The target was a response regulator receiver protein from Rhodobacterales.

Target sequence: MTQPAGDILVLEDDITLGQLLCNMIRMYRLGDPYLSLSEVDACQMLRERDFKLCFLGLRLRSGVCKRAVAEADARMVPTLLMVDSEGLEELVPPPRRGLVLQMPAREEVIRAAAVTLLEQNAAD

Starting nanobody, numbered sequentially along the chain: QVQLVESGGGLVQAGGSLRLSCAASGFTLSGGRNAWYRQAPGKEREWVAAISKGNDSTKYADSVKGRFTISRDNAKNTVYLQMNSLKPEDTAVYYCYVLLVIAYWGQGTQVTVSA

Structure prediction before any mutation:
Amino acid sequence: MTQPAGDILVLEDDITLGQLLCNMIRMYRLGDPYLSLSEVDACQMLRERDFKLCFLGLRLRSGVCKRAVAEADARMVPTLLMVDSEGLEELVPPPRRGLVLQMPAREEVIRAAAVTLLEQNAAD
Amino acid sequence: QVQLVESGGGLVQAGGSLRLSCAASGFTLSGGRNAWYRQAPGKEREWVAAISKGNDSTKYADSVKGRFTISRDNAKNTVYLQMNSLKPEDTAVYYCYVLLVIAYWGQGTQVTVSA
Repeated sequence: MTQPAGDILVLEDDITLGQLLCNMIRMYRLGDPYLSLSEVDACQMLRERDFKLCFLGLRLRSGVCKRAVAEADARMVPTLLMVDSEGLEELVPPPRRGLVLQMPAREEVIRAAAVTLLEQNAAD
Repeated sequence: QVQLVESGGGLVQAGGSLRLSCAASGFTLSGGRNAWYRQAPGKEREWVAAISKGNDSTKYADSVKGRFTISRDNAKNTVYLQMNSLKPEDTAVYYCYVLLVIAYWGQGTQVTVSA
């Protein structure tokens, strides 16, 4: 059985963090990363591509990404929801296939969460 | 091993009260943000109340404000939800939630409020 190429979306407007996450994804061969710096771009990518996982920054400088969370969840994309200490996750329904991760976090913790989501959802 | 176990759910008449408990093992609750969520049949899981890492700050959904109180007993490593003036609309499975580095969920406890 051949598994499809695995695209992974990263929504994060901190370019340094976004690129570090993409480098982690490549380094550990988790999949092919796509970086979005805005909610609008992330929603468009979710509509145009099949992602096996997404990393969603909940709060960007432009606001809380309610639509990106809803778009990923509607498409059943496993979601690692990245929140800060302000705890705005109450503004969105929890992803049905997801984990909530408080940032900042060590790379090994982020990777472990991503692997957990990939493994829990591989049958899909 | 991280574990959250809810208890205290059950059947209660409208206007009544229940206290839910969420006992934690494998980690210390005060190190994270604690919350209660609920899920009614056919609806998405929704946030109800939260308490910050200290006991200084609590937040509530508008639908429960003034009726529900979240609290934490650090000595017992337990978070509570005191639910007063219960309404049929409060019928749901209630889930304990803690955010440390990652979020953990309990299995849920059923609350049923009859008219």

All structures and outcomes described here were computational predictions rather than experimental measurements.

## Step 1: Position 103

Valine in place of the binder's Ala103 was predicted to be strongly unfavorable for binding. In the starting design, which served as the reference, this CDR3 alanine lay against target Val100 and shared a backbone hydrogen bond with it. The variant could not be placed reliably on the target, possibly because a branched side chain crowded the paired backbones.

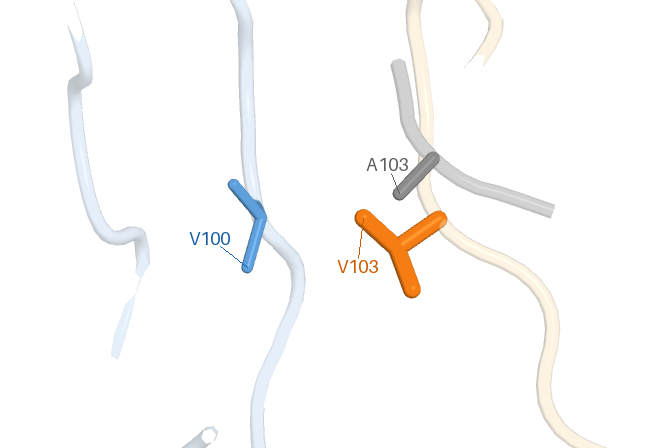
Valine (orange) in place of Ala103 (gray), beside target Val100 (blue). Throughout, dashed lines are the polar contacts of just the one model drawn; the text goes by what most predictions agree on, which may be fewer bonds.

## Step 2: Positions 53 and 102

Histidine in place of Lys53, with tryptophan in place of Ile102, amounted to a large downgrade in predicted binding. Lys53 in CDR2 had no stable partner, and Ile102 in CDR3 only grazed target Val100 and Leu101. No dependable complex emerged. The bulky indole may have interfered, but neither mutation was examined alone.

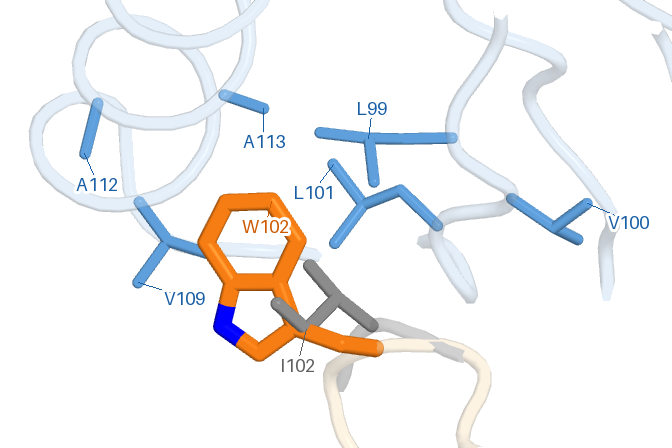
Tryptophan in place of Ile102, with target Leu99, Val100, Leu101 and Val109 among the residues shown.

## Step 3: Position 55

Threonine in place of Asn55 helped modelled binding, and the variant became the reference. Neither residue at this CDR2 position engaged the target consistently. Elsewhere, binder Arg33 gained packing against target Glu86, and binder Lys53 gained a backbone hydrogen bond to the same glutamate, suggesting an indirect effect on loop placement.

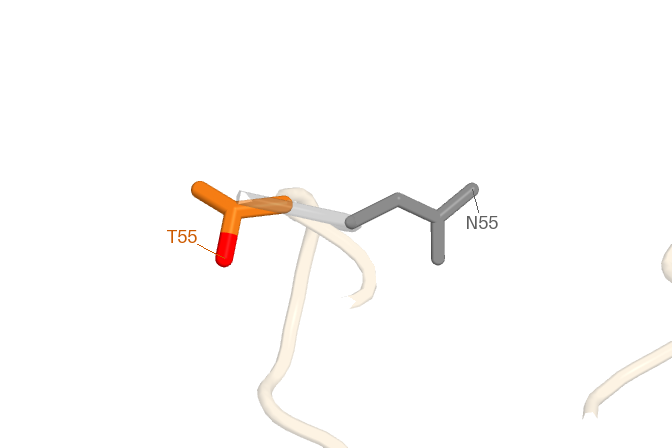
Threonine in place of Asn55, with no target residue near enough to be shown.

## Step 4: Positions 29 and 101

Valine in place of Leu29, with aspartate in place of Val101, improved binding according to the prediction, and both were carried forward. Position 29 in CDR1 still lacked a steady partner, while position 101 in CDR3 kept its backbone pairing with target Gln102. The contacts did not explain the gain, and neither mutation could be credited separately.

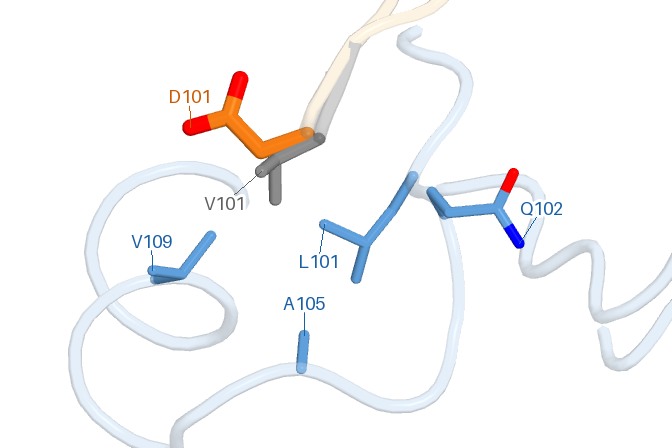
Aspartate in place of Val101, near target Leu101, Gln102, Ala105 and Val109.

## Step 5: Position 100

When binding was computed for asparagine in place of Leu100, the result was a loss relative to the reference. Both residues at this CDR3 position merely brushed target Gln102. The mutation exchanged a hydrophobic side chain for a polar amide, but no altered contact accounted for the decline.

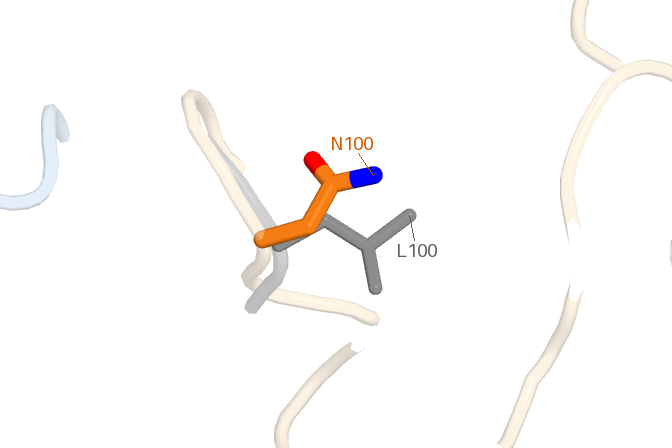
Asparagine in place of Leu100, with no target residue close enough to appear.

## Step 6: Positions 50 and 101

Asparagine in place of Ala50, with isoleucine in place of Asp101, was highly unfavorable for predicted binding. The marginal contact of CDR2 position 50 moved from target Glu90 to Glu89, and position 101 retained its backbone bond to target Gln102. Binder Arg33, however, lost its packing on target Gly87 and its salt bridge to target Glu90, and binder Lys53 lost its bond to target Glu86. The pair seemingly disturbed recognition of this acidic stretch, although their separate contributions were unresolved.

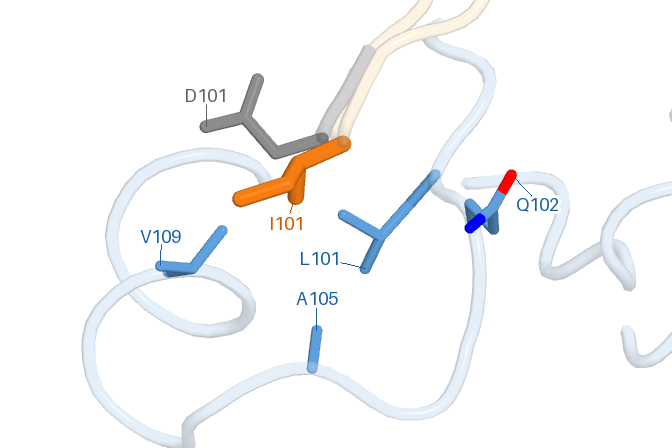
Isoleucine in place of Asp101, near target Leu101, Gln102, Ala105 and Val109.

## Step 7: Position 102

Valine in place of Ile102 could be regarded as neutral for modelled binding, and the reference was retained. The isoleucine rested against target Leu101, and the valine against both target Leu99 and Leu101. Either branched aliphatic residue appeared to suit this hydrophobic surface.

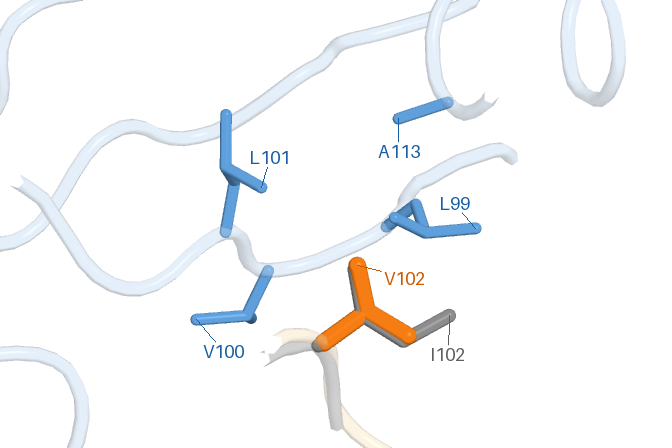
Valine in place of Ile102, with target Leu99, Val100, Leu101 and Ala113.

## Step 8: Position 97

Phenylalanine in place of Tyr97 severely hurt predicted binding. This CDR3 tyrosine had packed against target Glu89 and formed a hydrogen bond with it. Without the hydroxyl, the ring lay against target Leu88 and Leu91 instead. Binder Arg33 also gave up its salt bridges to target Glu86 and Glu90 and engaged target Ser85. The hydroxyl thus seemed to hold the surrounding polar contacts in register.

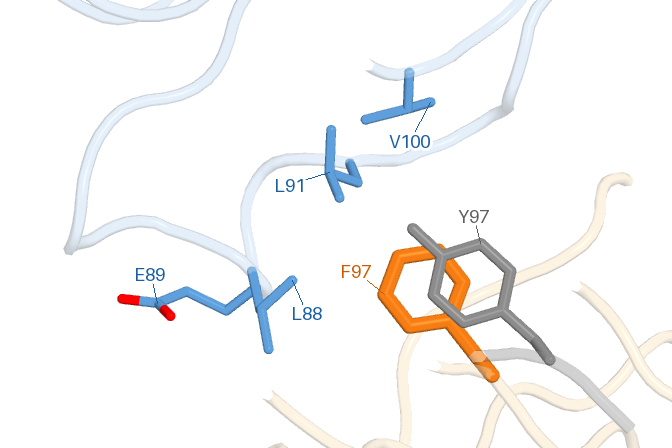
Phenylalanine in place of Tyr97, with target Leu88, Glu89, Leu91 and Val100.

## Step 9: Position 103

Phenylalanine in place of Ala103 was expected to impair binding greatly. Whereas alanine fitted closely against target Val100, the variant yielded no trustworthy bound structure. As with valine, a shortage of room beside the backbone hydrogen bond was a plausible cause.

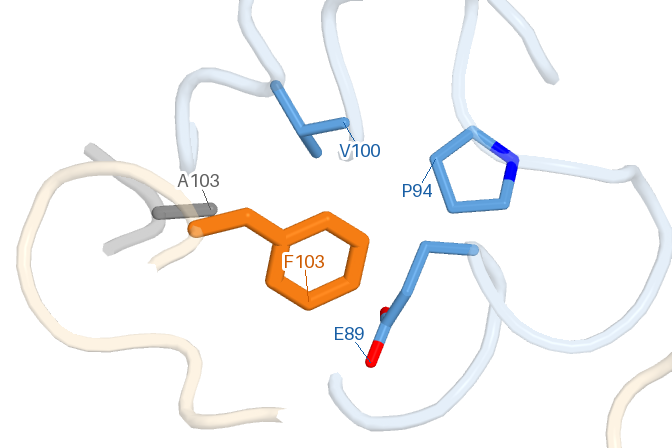
Phenylalanine in place of Ala103, with target Glu89, Pro94 and Val100.

## Step 10: Position 103

For tryptophan in place of Ala103, computed binding fell far below that of the reference. Again no reliable complex was obtained, consistent with an indole being too large for the site that alanine occupied against target Val100.

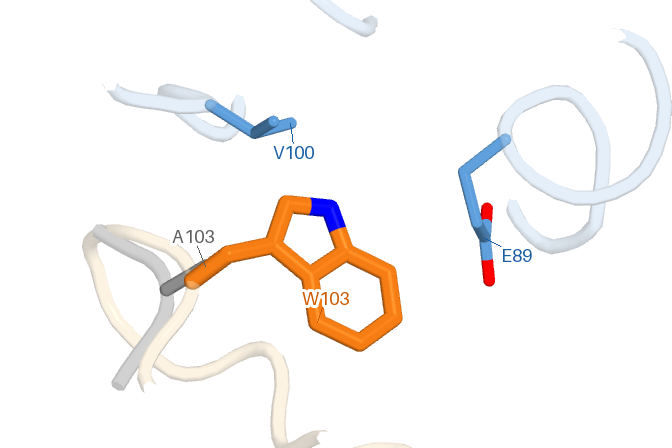
Tryptophan in place of Ala103, with target Glu89 and Val100.

## Step 11: Positions 59 and 99

Arginine in place of Lys59, with proline in place of Leu99, was predicted to be very unfavorable for binding. Lys59 in CDR2 had formed a salt bridge with target Glu90, and Leu99 in CDR3 had lain across target Val100 and Gln102. The variant's bound arrangement was uncertain. Arginine preserves the charge, whereas proline constrains the backbone and removes an amide hydrogen, so proline was the likelier cause, though it was not isolated.

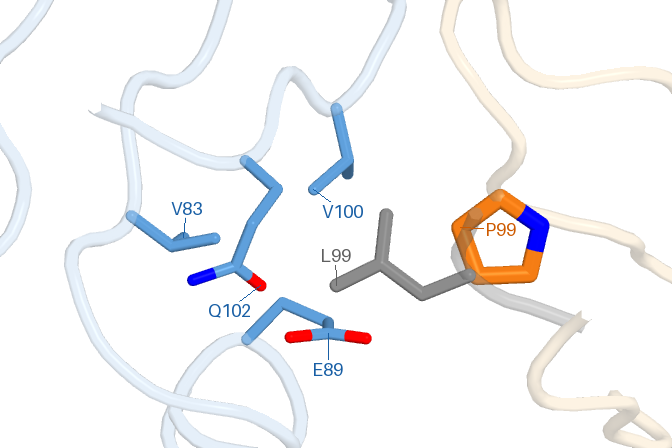
Proline in place of Leu99, with target Val83, Glu89, Val100 and Gln102.

## Step 12: Position 59

Tyrosine in place of Lys59 represented a major downgrade in modelled binding. The salt bridge to target Glu90 disappeared, and the uncharged ring found no lasting partner. Binder Arg33 and Lys53 also lost their contacts with target Glu86, suggesting that the lysine helped secure the nanobody across the wider acidic patch.

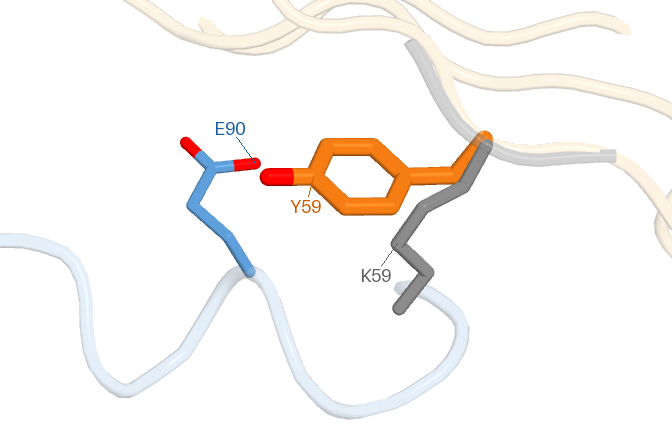
Tyrosine in place of Lys59, near target Glu90, with the previous binder superimposed on the new pose.

## Step 13: Position 99

Serine in place of Leu99 hurt binding in the prediction. Serine formed a hydrogen bond to target Gln102 but forfeited the leucine's packing against target Val100 and Gln102. The polar contact apparently did not compensate for the lost nonpolar surface.

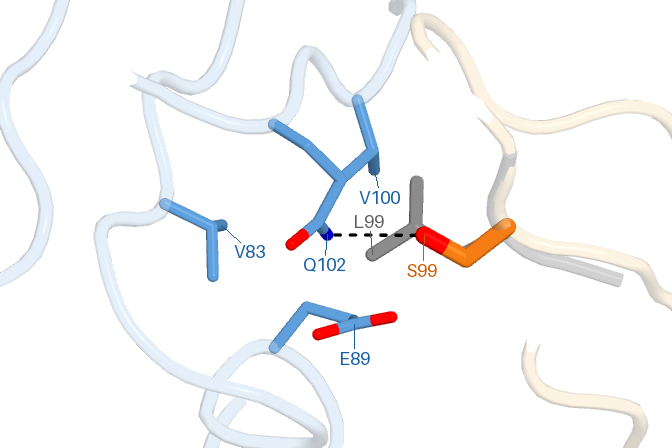
Serine in place of Leu99, with target Val83, Glu89, Val100 and Gln102.

## Step 14: Positions 53 and 103

Arginine in place of Lys53, with leucine in place of Ala103, was expected to impair binding severely. Leu103 kept the backbone bond to target Val100 and also reached target Leu91, but the nanobody shifted. Position 53 now bonded to target Gln102 rather than Glu86. Binder Arg33 left target Glu86, Gly87 and Glu90 for Ser85 and Leu88, and binder Ala35 also met that leucine. Bulk at position 103 may have forced the move, in keeping with earlier steps, although the arginine could have contributed.

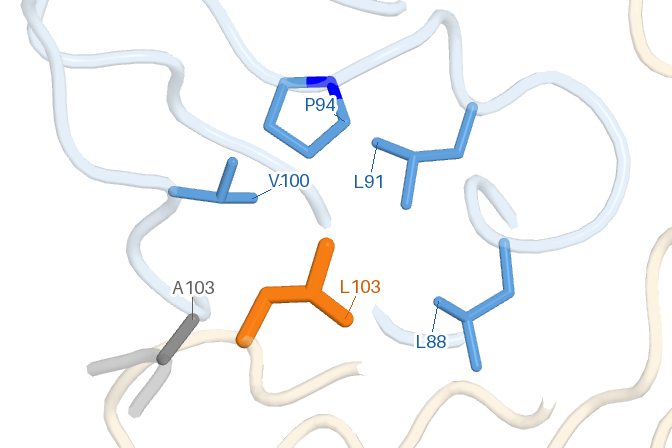
Leucine in place of Ala103, with target Leu88, Leu91, Pro94 and Val100.

## Step 15: Position 103

Computed binding for serine in place of Ala103 showed a gain over the reference, and the mutation was adopted. Serine preserved both the packing and the backbone pairing with target Val100, while adding a hydrogen bond to that residue's backbone. It appeared small enough to fit, with a hydroxyl able to use the polar edge of the strand.

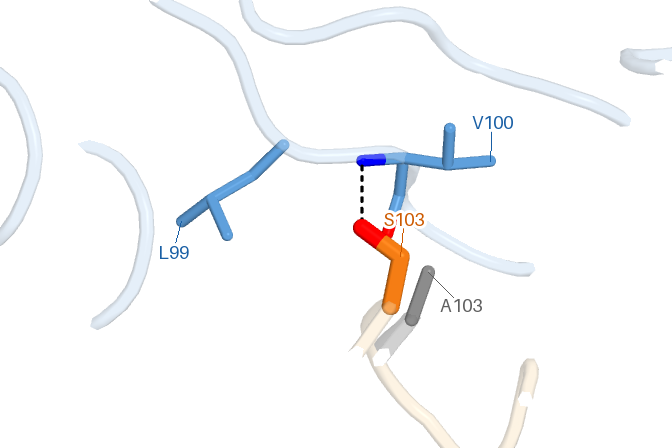
Serine in place of Ala103, with target Leu99 and Val100.

## Step 16: Position 30

Glycine in place of Ser30 was neutral for predicted binding and was not carried forward. Neither residue at this CDR1 position made a persistent contact with the target, which was consistent with the lack of effect.

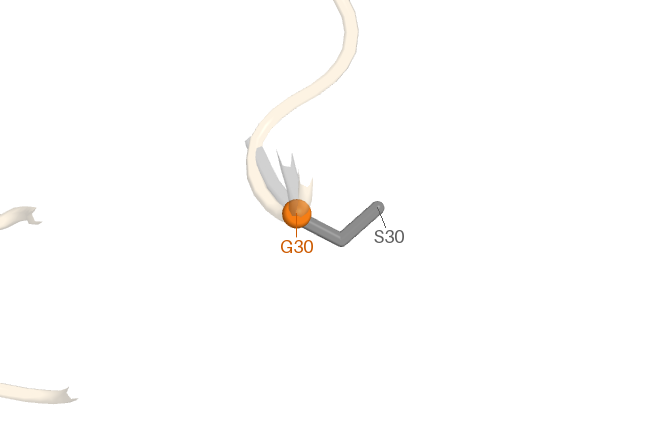
Glycine in place of Ser30, with no target residue near enough to be drawn.

## What the predictions favored

The best design carried valine in place of Leu29, threonine in place of Asn55, aspartate in place of Val101 and serine in place of Ala103. Its interface was modelled with confidence, and its predicted binding far exceeded that of the starting nanobody.

Final sequence: QVQLVESGGGLVQAGGSLRLSCAASGFTVSGGRNAWYRQAPGKEREWVAAISKGTDSTKYADSVKGRFTISRDNAKNTVYLQMNSLKPEDTAVYYCYVLLDISYWGQGTQVTVSA

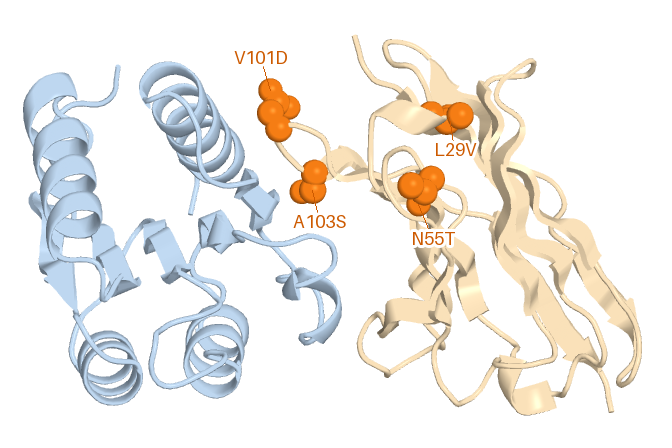
The final complex, with the target in pale blue, the binder in pale orange and the mutated side chains as orange spheres.

The predictions favored a CDR3 that paired with the target's strand, joining the backbones of binder positions 101 and 103 to target Gln102 and Val100, respectively. Position 103 called for a small residue, with serine preferred to alanine. Leucine outperformed the polar replacements at binder positions 99 and 100, and position 102 accepted isoleucine or valine. Binder Asp101, which ultimately also touched target Val109, was supported only in combination with Val29.

The target's acidic patch favored positive charges and a hydrogen bond donor. Binder Arg33 bridged target Glu86 and Glu90, binder Lys59 paired with target Glu90, and binder Tyr97 bonded to target Glu89, while binder Thr55 seemed to assist indirectly. In the framework, Tyr37, Arg45 and Trp105 surrounded target Pro94, Glu44 met target Pro93, and Trp47 lay against target Glu90, although these positions, like Arg33, were never varied.

The predictions argued most clearly against branched or bulky residues at binder position 103, removal of the Tyr97 hydroxyl, and exchange of Lys59 for an uncharged ring.